# Reading a nanobody interface with a Pseudomonas NIPSNAP protein

The target, a NIPSNAP family protein from Pseudomonas: MITCHVRYVIDPYQISAFESYSRQWIEVVTRMGGEHHGYFLPAEGANNIAYCLFSFPSLADYENYRRKAEQDPECVELITQATEQRFIVSYERSFLRPVLE

The starting binder, a nanobody (VHH): EVQVVESGGGLVQPGGSLRLSCAASGFTDIDSIYFMAWYRQAPGNQHERVAIIYRGGYTKYRDSVKGRFTISRDNAKNTGYLQMNSLKSEDTAVYYCATAVRLGLGGAILPLYWGQGTQVTVSS

A model of the two together, with the target as the first chain:
């Protein structure tokens, strides 16, 4: 089991767009064989930092997910929306070993 | 440095046709074009996406141009085209080509490169 952690720097004037994007990615990861642990949007503190966490059985499964996503019309449209609207300023992706019990 | 140049705009009567071209250049060997899209802006209005074509050939159109406009691309020349038929006065705008490029082998966020725009005028 490998967990992907993403830290986003987002545009605080476009949080609603990022939230809609987040809800759709939860559905995508799930149907592509991942387990999504959620997106976490600003509440207190920094107004422009968000996180997400999702898992796959292995890095090989994650790589397969990435290749499938590039050919998927729903995924390409989500990436297009983020590219056009610029609600994500930057991101940092890390792969972590989960400890869950 | 990636550059995008449009051409093919002009003045045309209602019902006429124009073909816009979008040439992209300045790529390294490992860069790739993710999508090419045409946007337009009339005075006093915001940009609106007219048509988009993805690397795999999948296309989408704004409802107001479906059946009249056709987007295509020539991957060997890194050039996209917008064939505009049955033009109407409401199609009058500056048309911009935008190209989303994957630089190198990474990135879920794609740099978007814009041309200078080409005027399309449909006068009755």
């Amino acid at each position: 089991m490998i967990t992907c952690h993403v830290r986003y720097v987002i545009d605080p004037y476009q949080i609603s767009a990022f939230e809609s994007y987040s809800r759709q990615w939860i559905e995508v990861v799930t149907r592509m064989g991942g387990e999504h642990h959620g997106y976490f949007l600003p509440a207190e503190g920094a107004n422009n930092i968000a996180y997400c966490l999702f898992s796959f059985p292995s890095l090989a499964d994650y790589e397969n997910y990435r290749r499938k996503a590039e050919q998927d019309p729903e995924c390409v449209e989500l990436i297009t929306q983020a590219t056009e609207q610029r609600f994500i300023v930057s991101y940092e992706r890390s792969f972590l070993r989960p400890v869950l019990e | 440095e990636v550059q995008v140049v449009e051409s093919g705009g002009g003045l045309v009567q209602p019902g006429g046709s124009l073909r816009l071209s979008c040439a992209a250049s300045g790529f390294t060997d490992i860069d790739s074009i993710y999508f090419m899209a045409w946007y337009r802006q009339a005075p006093g209005n915001q940009h609106e996406r007219v048509a988009i074509i993805y690397r795999g050939g999948y296309t989408k159109y704004r409802d107001s141009v479906k059946g009249r406009f056709t987007i295509s691309r020539d991957n060997a020349k890194n050039t996209g085209y917008l064939q505009m038929n049955s033009l109407k006065s409401e199609d009058t705008a500056v048309y911009y080509c935008a190209t989303a490029v994957r630089l190198g082998l990474g990135g879920a966020i794609l740099p978007l490169y814009w041309g200078q725009g080409t005027q399309v005028t449909v006068s009755s």

The site spans a helical stretch of the target, from Tyr62 to Glu84, and neighbouring strand residues including Tyr91 and Arg93. The nanobody meets it with all three binding loops, CDR1, CDR2 and CDR3, while its framework residues Tyr39 and Arg49 reach acidic side chains. Numbering is sequential along each chain and follows no antibody scheme.

All structures and outcomes are computed rather than measured, with each change judged by how a structure prediction model scores the interface. Each design is made from and compared with the template, meaning the best sequence so far.

## CDR3 and CDR1 along the helices

What happens when the starting nanobody takes R102K and A108P, both in CDR3?

Computed binding goes down. In the template, binder Arg102 forms a salt bridge with target Glu70, and binder Ala108 grazes target Ile79, Tyr91 and Arg93. Lysine keeps the charge and proline restricts the backbone, but the design cannot be placed reliably, so contacts offer no explanation.

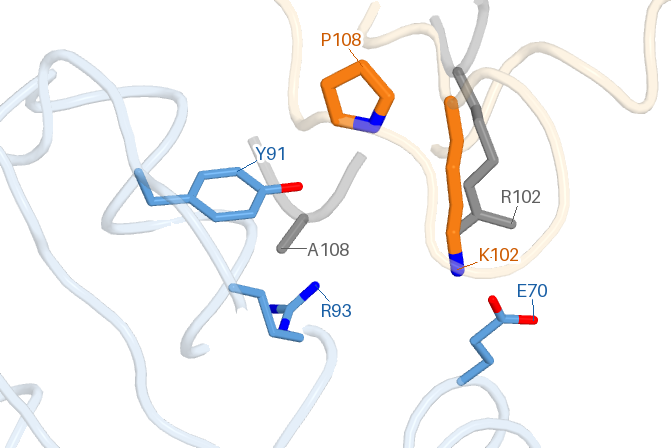
A108P and R102K laid onto the template's pose near target Glu70, Tyr91 and Arg93, with old side chains gray, new ones orange and target residues blue. Here and below, any dashes link polar atoms that lie close in one sampled model; only those that persist from model to model count as bonds in the text.

How does R102K fare alongside another CDR3 substitution, L112M?

This design is predicted to bind far more tightly, and it becomes the template. Binder Lys102 keeps the salt bridge to target Glu70 and also lies against that residue, while binder Met112 rests on target Thr83 as leucine does. Binder Leu105 gains contact with target Glu63, and binder Ile109 with target Thr83, although binder Tyr54 loses its hydrogen bond to target Glu77. The two flexible side chains may let CDR3 settle more closely, but neither can be credited alone.

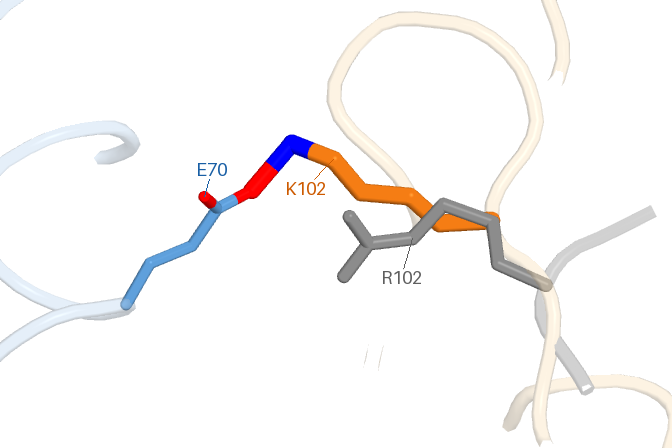
R102K beside target Glu70.

What follows from Y34F in CDR1 with L110P in CDR3?

The pair is predicted to impair binding greatly. Binder Phe34 retains the tyrosine's contacts with target Glu70, Val76 and Ile79. Binder Pro110 still touches target Ile79 but loses leucine's backbone hydrogen bond to target Thr83, plausibly because proline constrains the backbone and lacks an amide hydrogen. Among other shifts, the hydrogen bond from binder Tyr54 moves from target Thr80 to Glu77.

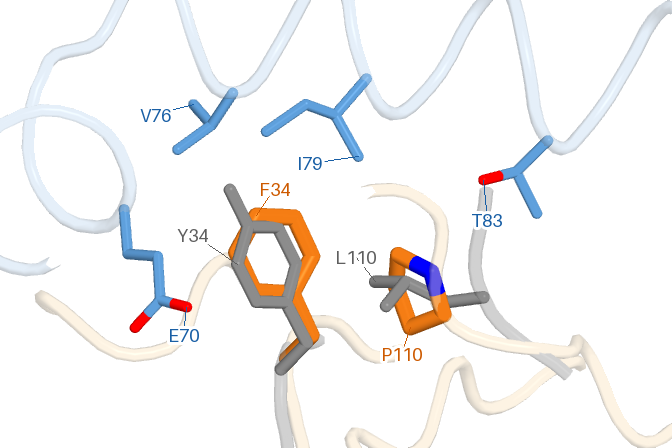
Y34F and L110P with target Glu70, Val76, Ile79 and Thr83.

How does Y34E in CDR1 with G106L in CDR3 compare?

It is far inferior by the score, and no dependable pose emerges. Glutamate replaces a ring that covers target Val76 and Ile79, and could repel target Glu70. In the template, the backbone of binder Gly106 hydrogen-bonds to target Arg66 and Arg93, an arrangement leucine might disturb.

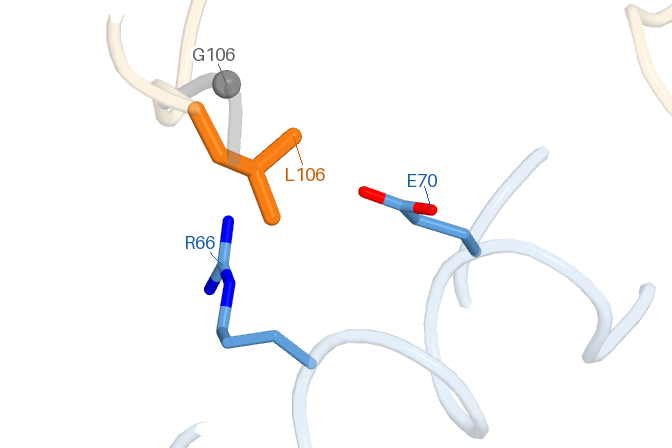
G106L near target Arg66 and Glu70.

## CDR2 at target Thr80

What does Y54N in CDR2 do together with A108S in CDR3?

Computed binding drops sharply, leaving the nanobody's position uncertain. In the template, binder Tyr54 lies over target Val76 and Thr80 and hydrogen-bonds to the latter, while binder Ala108 meets target Tyr91. Asparagine probably lacks the reach to replace tyrosine, and serine adds polarity at a nonpolar contact.

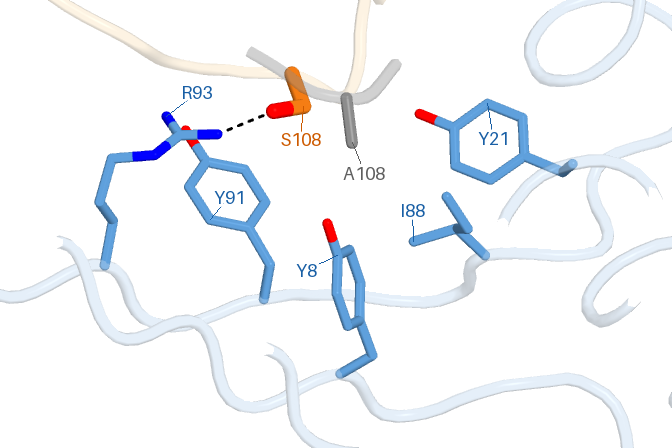
A108S among target Tyr8, Tyr21, Ile88, Tyr91 and Arg93.

What if both substitutions fall in CDR2, as Y54F and G56N?

The design is predicted to bind much more weakly. Binder Phe54 stays on target Val76 but loses both packing and hydrogen bonding with target Thr80, and binder Tyr58 leaves target Pro73. Binder Asn56, like the glycine, only brushes target Gln71. The missing hydroxyl is a likely cause, though replacing glycine could also alter the loop.

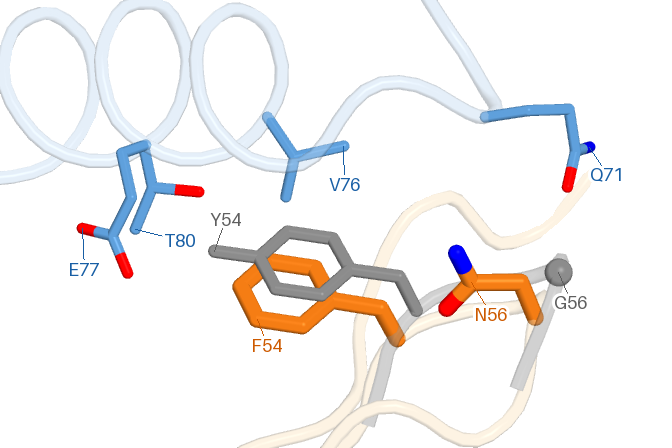
Y54F and G56N with target Gln71, Val76, Glu77 and Thr80.

## The CDR3 tip around target Arg66

Where does D29F in CDR1 with G106W in CDR3 rank?

It is inferior by the score. Binder position 29 has no lasting target contact with either side chain. Binder Trp106 keeps the backbone hydrogen bonds to target Arg66 and Arg93 and spreads over target Tyr62, Glu63, Arg66 and Phe95. However, binder Tyr34, Lys102 and Leu105 lose their packing against target Val76, Glu70 and Glu63, respectively. Accommodating the large ring may cost more than its contacts return.

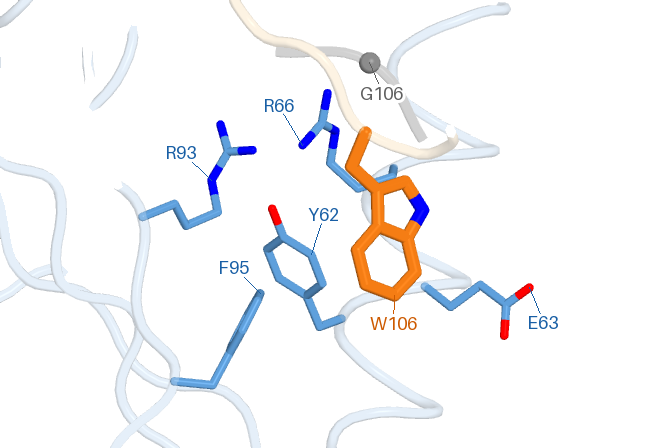
G106W with target Tyr62, Glu63, Arg66, Arg93 and Phe95.

What is the effect of G107E and L110Q in CDR3?

They are predicted to impair binding severely, and the model settles on no trustworthy arrangement. Binder Gly107 skims target Arg66, Ile79, Tyr91 and Arg93 in the template. Glutamate might seem suited to the arginines, but there may be no room for it. Glutamine also puts a polar amide where binder Leu110 meets the hydrophobic target Ile79.

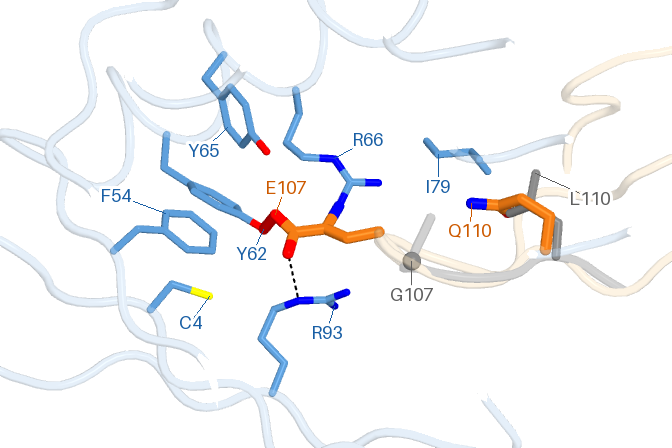
G107E and L110Q with target residues including Tyr62, Arg66, Ile79 and Arg93.

How does the template respond to F35V in CDR1 and L105I in CDR3?

Computed binding falls a long way, with no reliable pose to inspect. Valine may be too short to reproduce the contact of binder Phe35 with target Thr80. Binder Leu105 nestles against target Tyr62, Glu63 and Arg66, with a backbone hydrogen bond to that arginine, and isoleucine branches nearer the backbone, possibly spoiling the fit.

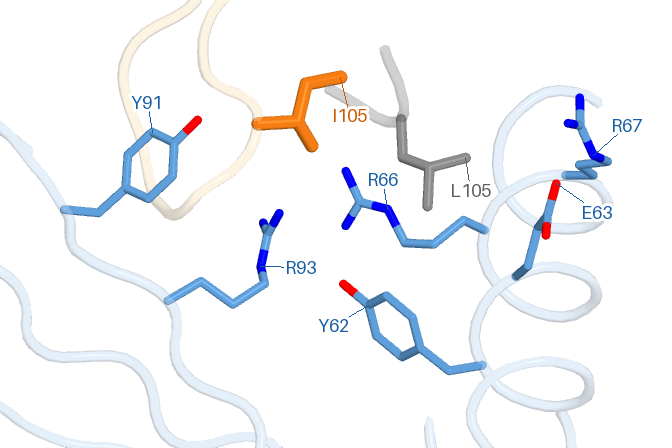
L105I laid onto the template's pose near target Tyr62, Glu63, Arg66 and Arg67.

What about L105S with L110N, both in CDR3?

This design is far inferior by the score, and its placement is unresolved. The template's leucines supply nonpolar surface at separate spots, one around target Tyr62 and the other at target Ile79. Smaller, polar side chains would probably cover both less well.

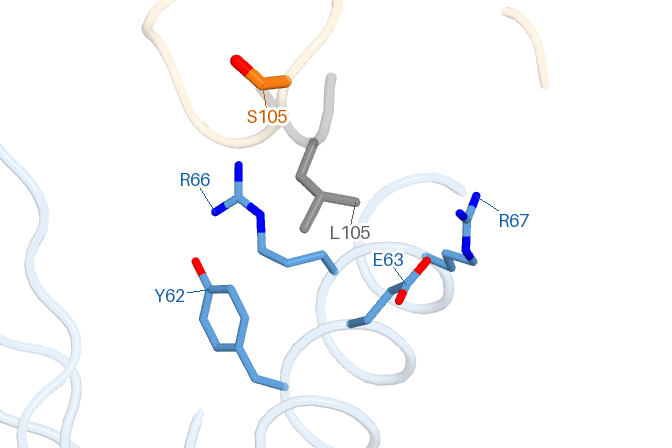
L105S laid onto the template's pose beside target Tyr62, Glu63, Arg66 and Arg67.

What happens in CDR3 when G106W accompanies the reversion K102R?

The nanobody is predicted to bind far more weakly. Binder Arg102 keeps the salt bridge to target Glu70 but brings its positive charge close to target Arg66. Binder Trp106 touches target Tyr62 and Phe95, this time without the backbone hydrogen bonds to target Arg66 and Arg93, and binder Leu105 loses its own bond to Arg66. Repulsion and lost hydrogen bonds may both contribute.

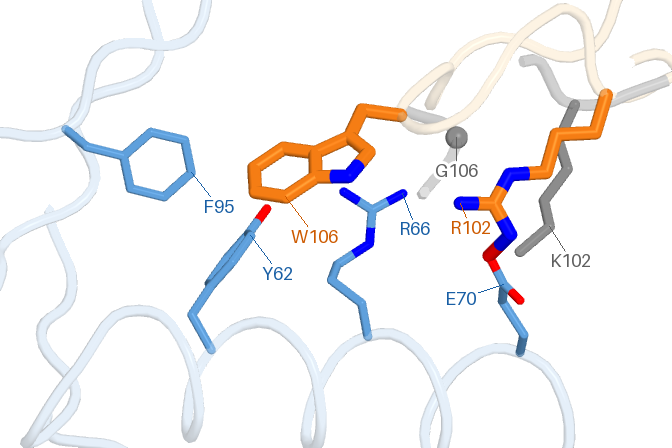
G106W and K102R with target Tyr62, Arg66, Glu70 and Phe95.

## The middle of the site and the adjoining strands

How do the CDR2 substitutions I52M and G56D fare?

Computed binding goes down steeply. Binder Met52 makes fuller contact with target Thr80 than isoleucine does, and binder Asp56 remains at the fringe, by target Gln71. Elsewhere, binder Tyr58 loses target Val76 and binder Leu105 loses target Glu63. These modest shifts do not clearly explain so large a fall.

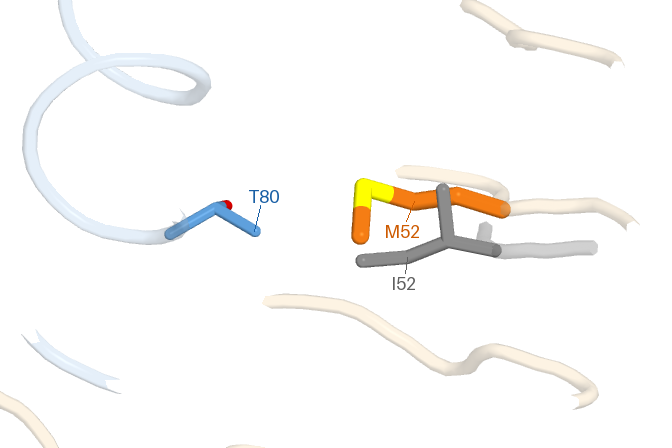
I52M beside target Thr80.

What comes of combining K102R and L110P in CDR3?

The combination is much inferior by the score and yields no credible pose. Earlier designs suggest two liabilities: arginine can approach the like-charged target Arg66, and proline can forfeit the backbone hydrogen bond to target Thr83. Neither can be confirmed here.

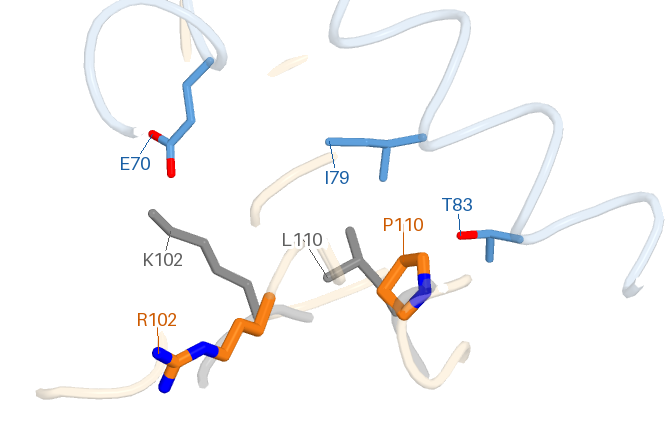
K102R and L110P laid onto the template's pose with target Glu70, Ile79 and Thr83.

What results from Y34F in CDR1 with A108P in CDR3?

The pair is predicted to improve binding, and both substitutions join R102K and L112M in the template. Binder Phe34 keeps its contacts with target Glu70, Val76 and Ile79, so the hydroxyl appears dispensable. Binder Pro108 retains alanine's contact with target Tyr91 and adds target Tyr8. Proline's ring suits aromatic neighbours and may steady the loop, though its contribution is not isolated. Each substitution also occurs in an inferior design above, so the accompanying sequence evidently matters.

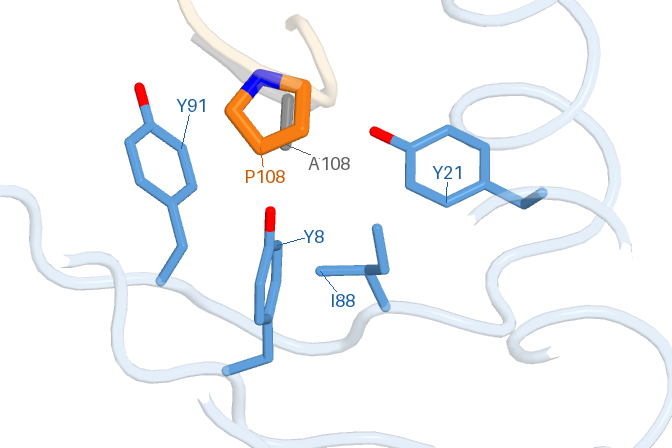
A108P among target Tyr8, Tyr21, Ile88 and Tyr91.

How does this template take Y54T in CDR2 and I109D in CDR3?

The design is predicted to bind much more weakly and cannot be positioned with confidence. Binder Ile109 occupies a largely nonpolar patch formed by target Ala82, Thr83, Ile88 and Tyr91, where burying aspartate would probably be costly. Threonine has a hydroxyl but is unlikely to span target Val76 and Thr80 as binder Tyr54 does.

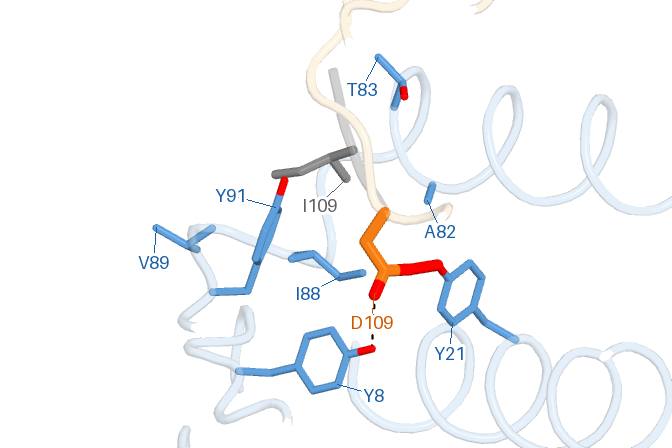
I109D with target residues including Ala82, Thr83, Ile88 and Tyr91.

## CDR1 and CDR2 around target Thr80

What do F35N in CDR1 and I52H in CDR2 do?

They are predicted to impair binding heavily. In the template, binder Phe35 leans on target Thr80 and binder Ile52 just reaches it. Two more polar residues may weaken this nonpolar cover, although the design gives no firm pose to check.

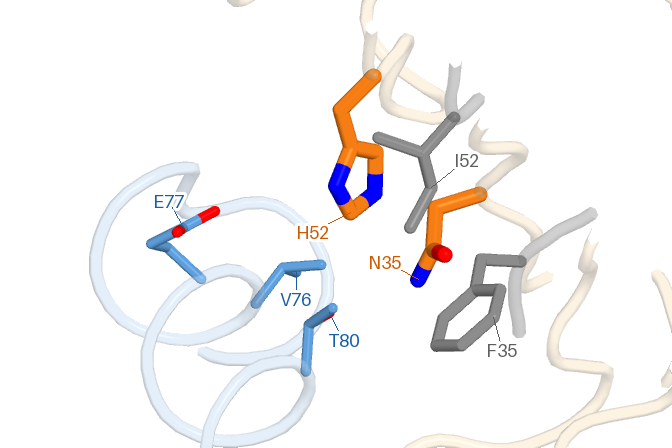
F35N and I52H near target Val76, Glu77 and Thr80.

How does F35I in CDR1 with Y54R in CDR2 turn out?

By the score it is far inferior, and its geometry is uncertain. The binder gives up two aromatic rings beside target Thr80. Isoleucine is hydrophobic but shorter than phenylalanine, and flexible arginine may substitute poorly for tyrosine against target Val76, even with the acidic target Glu77 nearby.

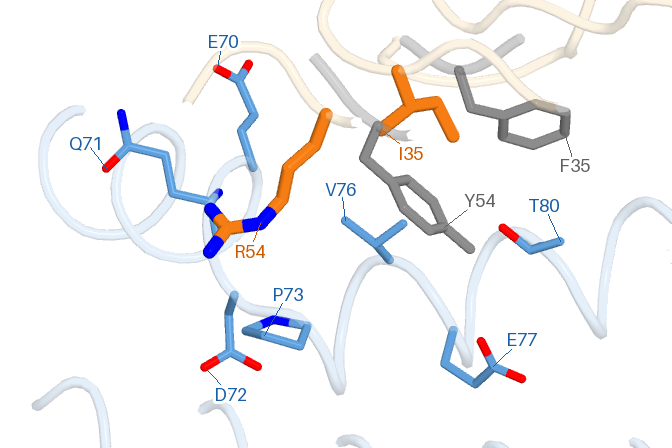
Y54R and F35I with target residues including Pro73, Val76, Glu77 and Thr80.

And if Y54R is paired with F35Y?

Computed binding again goes far down, without a dependable pose. Keeping a ring at binder position 35 does not rescue this design. That fits a need for the contacts of binder Tyr54 with target Val76 and Thr80, but the added hydroxyl on binder Tyr35 could carry its own cost.

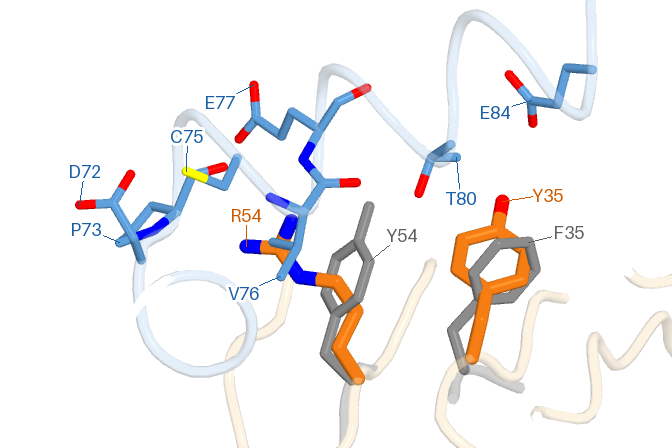
Y54R and F35Y laid onto the template's pose near target Val76, Glu77, Thr80 and Glu84.

## CDR3 at target Ile88

What is the outcome of D29F in CDR1 with I109L in CDR3?

This design is predicted to bind more weakly. Binder position 29 again makes no steady contact. Binder Leu109 keeps target Tyr91 but loses isoleucine's contacts with target Ala82, Thr83 and Ile88. Binder Pro108 picks up that last residue, while binder Leu105 stops packing against target Tyr62 and Arg66. The patch seems sensitive to side-chain shape, though D29F may contribute indirectly.

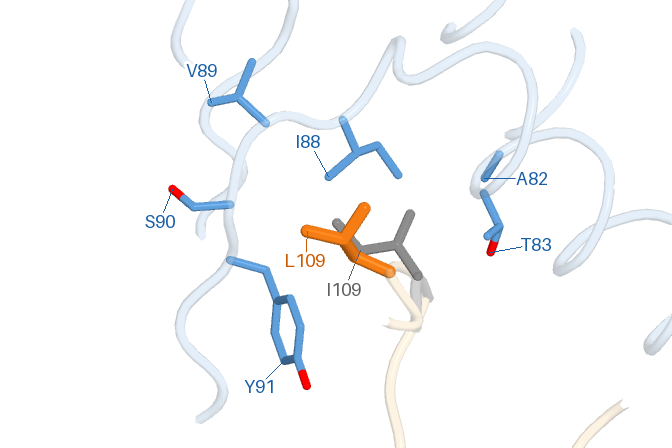
I109L with target residues including Ala82, Thr83, Ile88 and Tyr91.

## The whole interface

The best design carries Y34F, R102K, A108P and L112M. It is predicted to bind far more tightly than the start, and its interface is modelled with moderate confidence.

Its sequence: EVQVVESGGGLVQPGGSLRLSCAASGFTDIDSIFFMAWYRQAPGNQHERVAIIYRGGYTKYRDSVKGRFTISRDNAKNTGYLQMNSLKSEDTAVYYCATAVKLGLGGPILPMYWGQGTQVTVSS

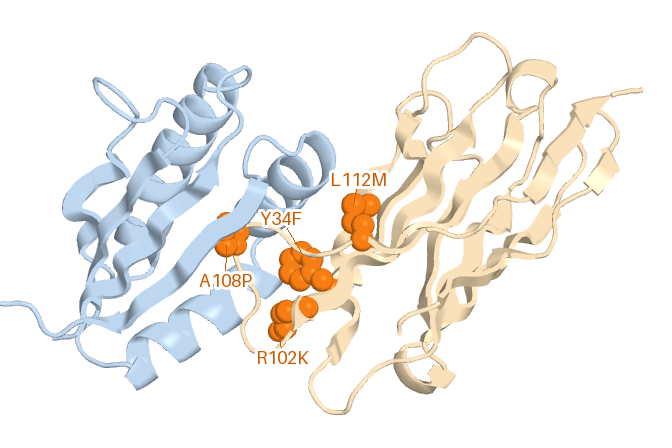
The whole complex, with the target pale blue, the binder pale orange and side chains that differ from the start as orange spheres.

Because substitutions come in pairs, preferences at single positions are inferences. Along the target's helical face, the predictions favor aromatic binder residues: Phe34 over target Val76 and Ile79, Phe35 on target Thr80, and Tyr54 hydrogen-bonded to that threonine. Binder Tyr39 and Arg49 engage target Glu84, and binder Tyr58 and Lys60 engage target Glu77, though these positions are never varied.

In CDR3, the predictions favor Lys102 opposite target Glu70, Leu105 against target Tyr62 and Arg66, and glycines at 106 and 107, with the backbone at 106 bonding to target Arg66 and Arg93. Nonpolar binder residues complete the interface: Pro108 against target Tyr8 and Tyr91, Ile109 by target Ile88, Leu110 on target Ile79 and Met112 on target Thr83.

The predictions disfavor binders that lose the rings at 34, 35 or 54 or the hydroxyl at 54, replace the glycines at 56, 106 or 107, put polar residues at 105, 109 or 110, or place proline at 110. Even exchanges between leucine and isoleucine at 105 and 109 occur only in inferior designs, suggesting that this target selects for shape as well as hydrophobicity.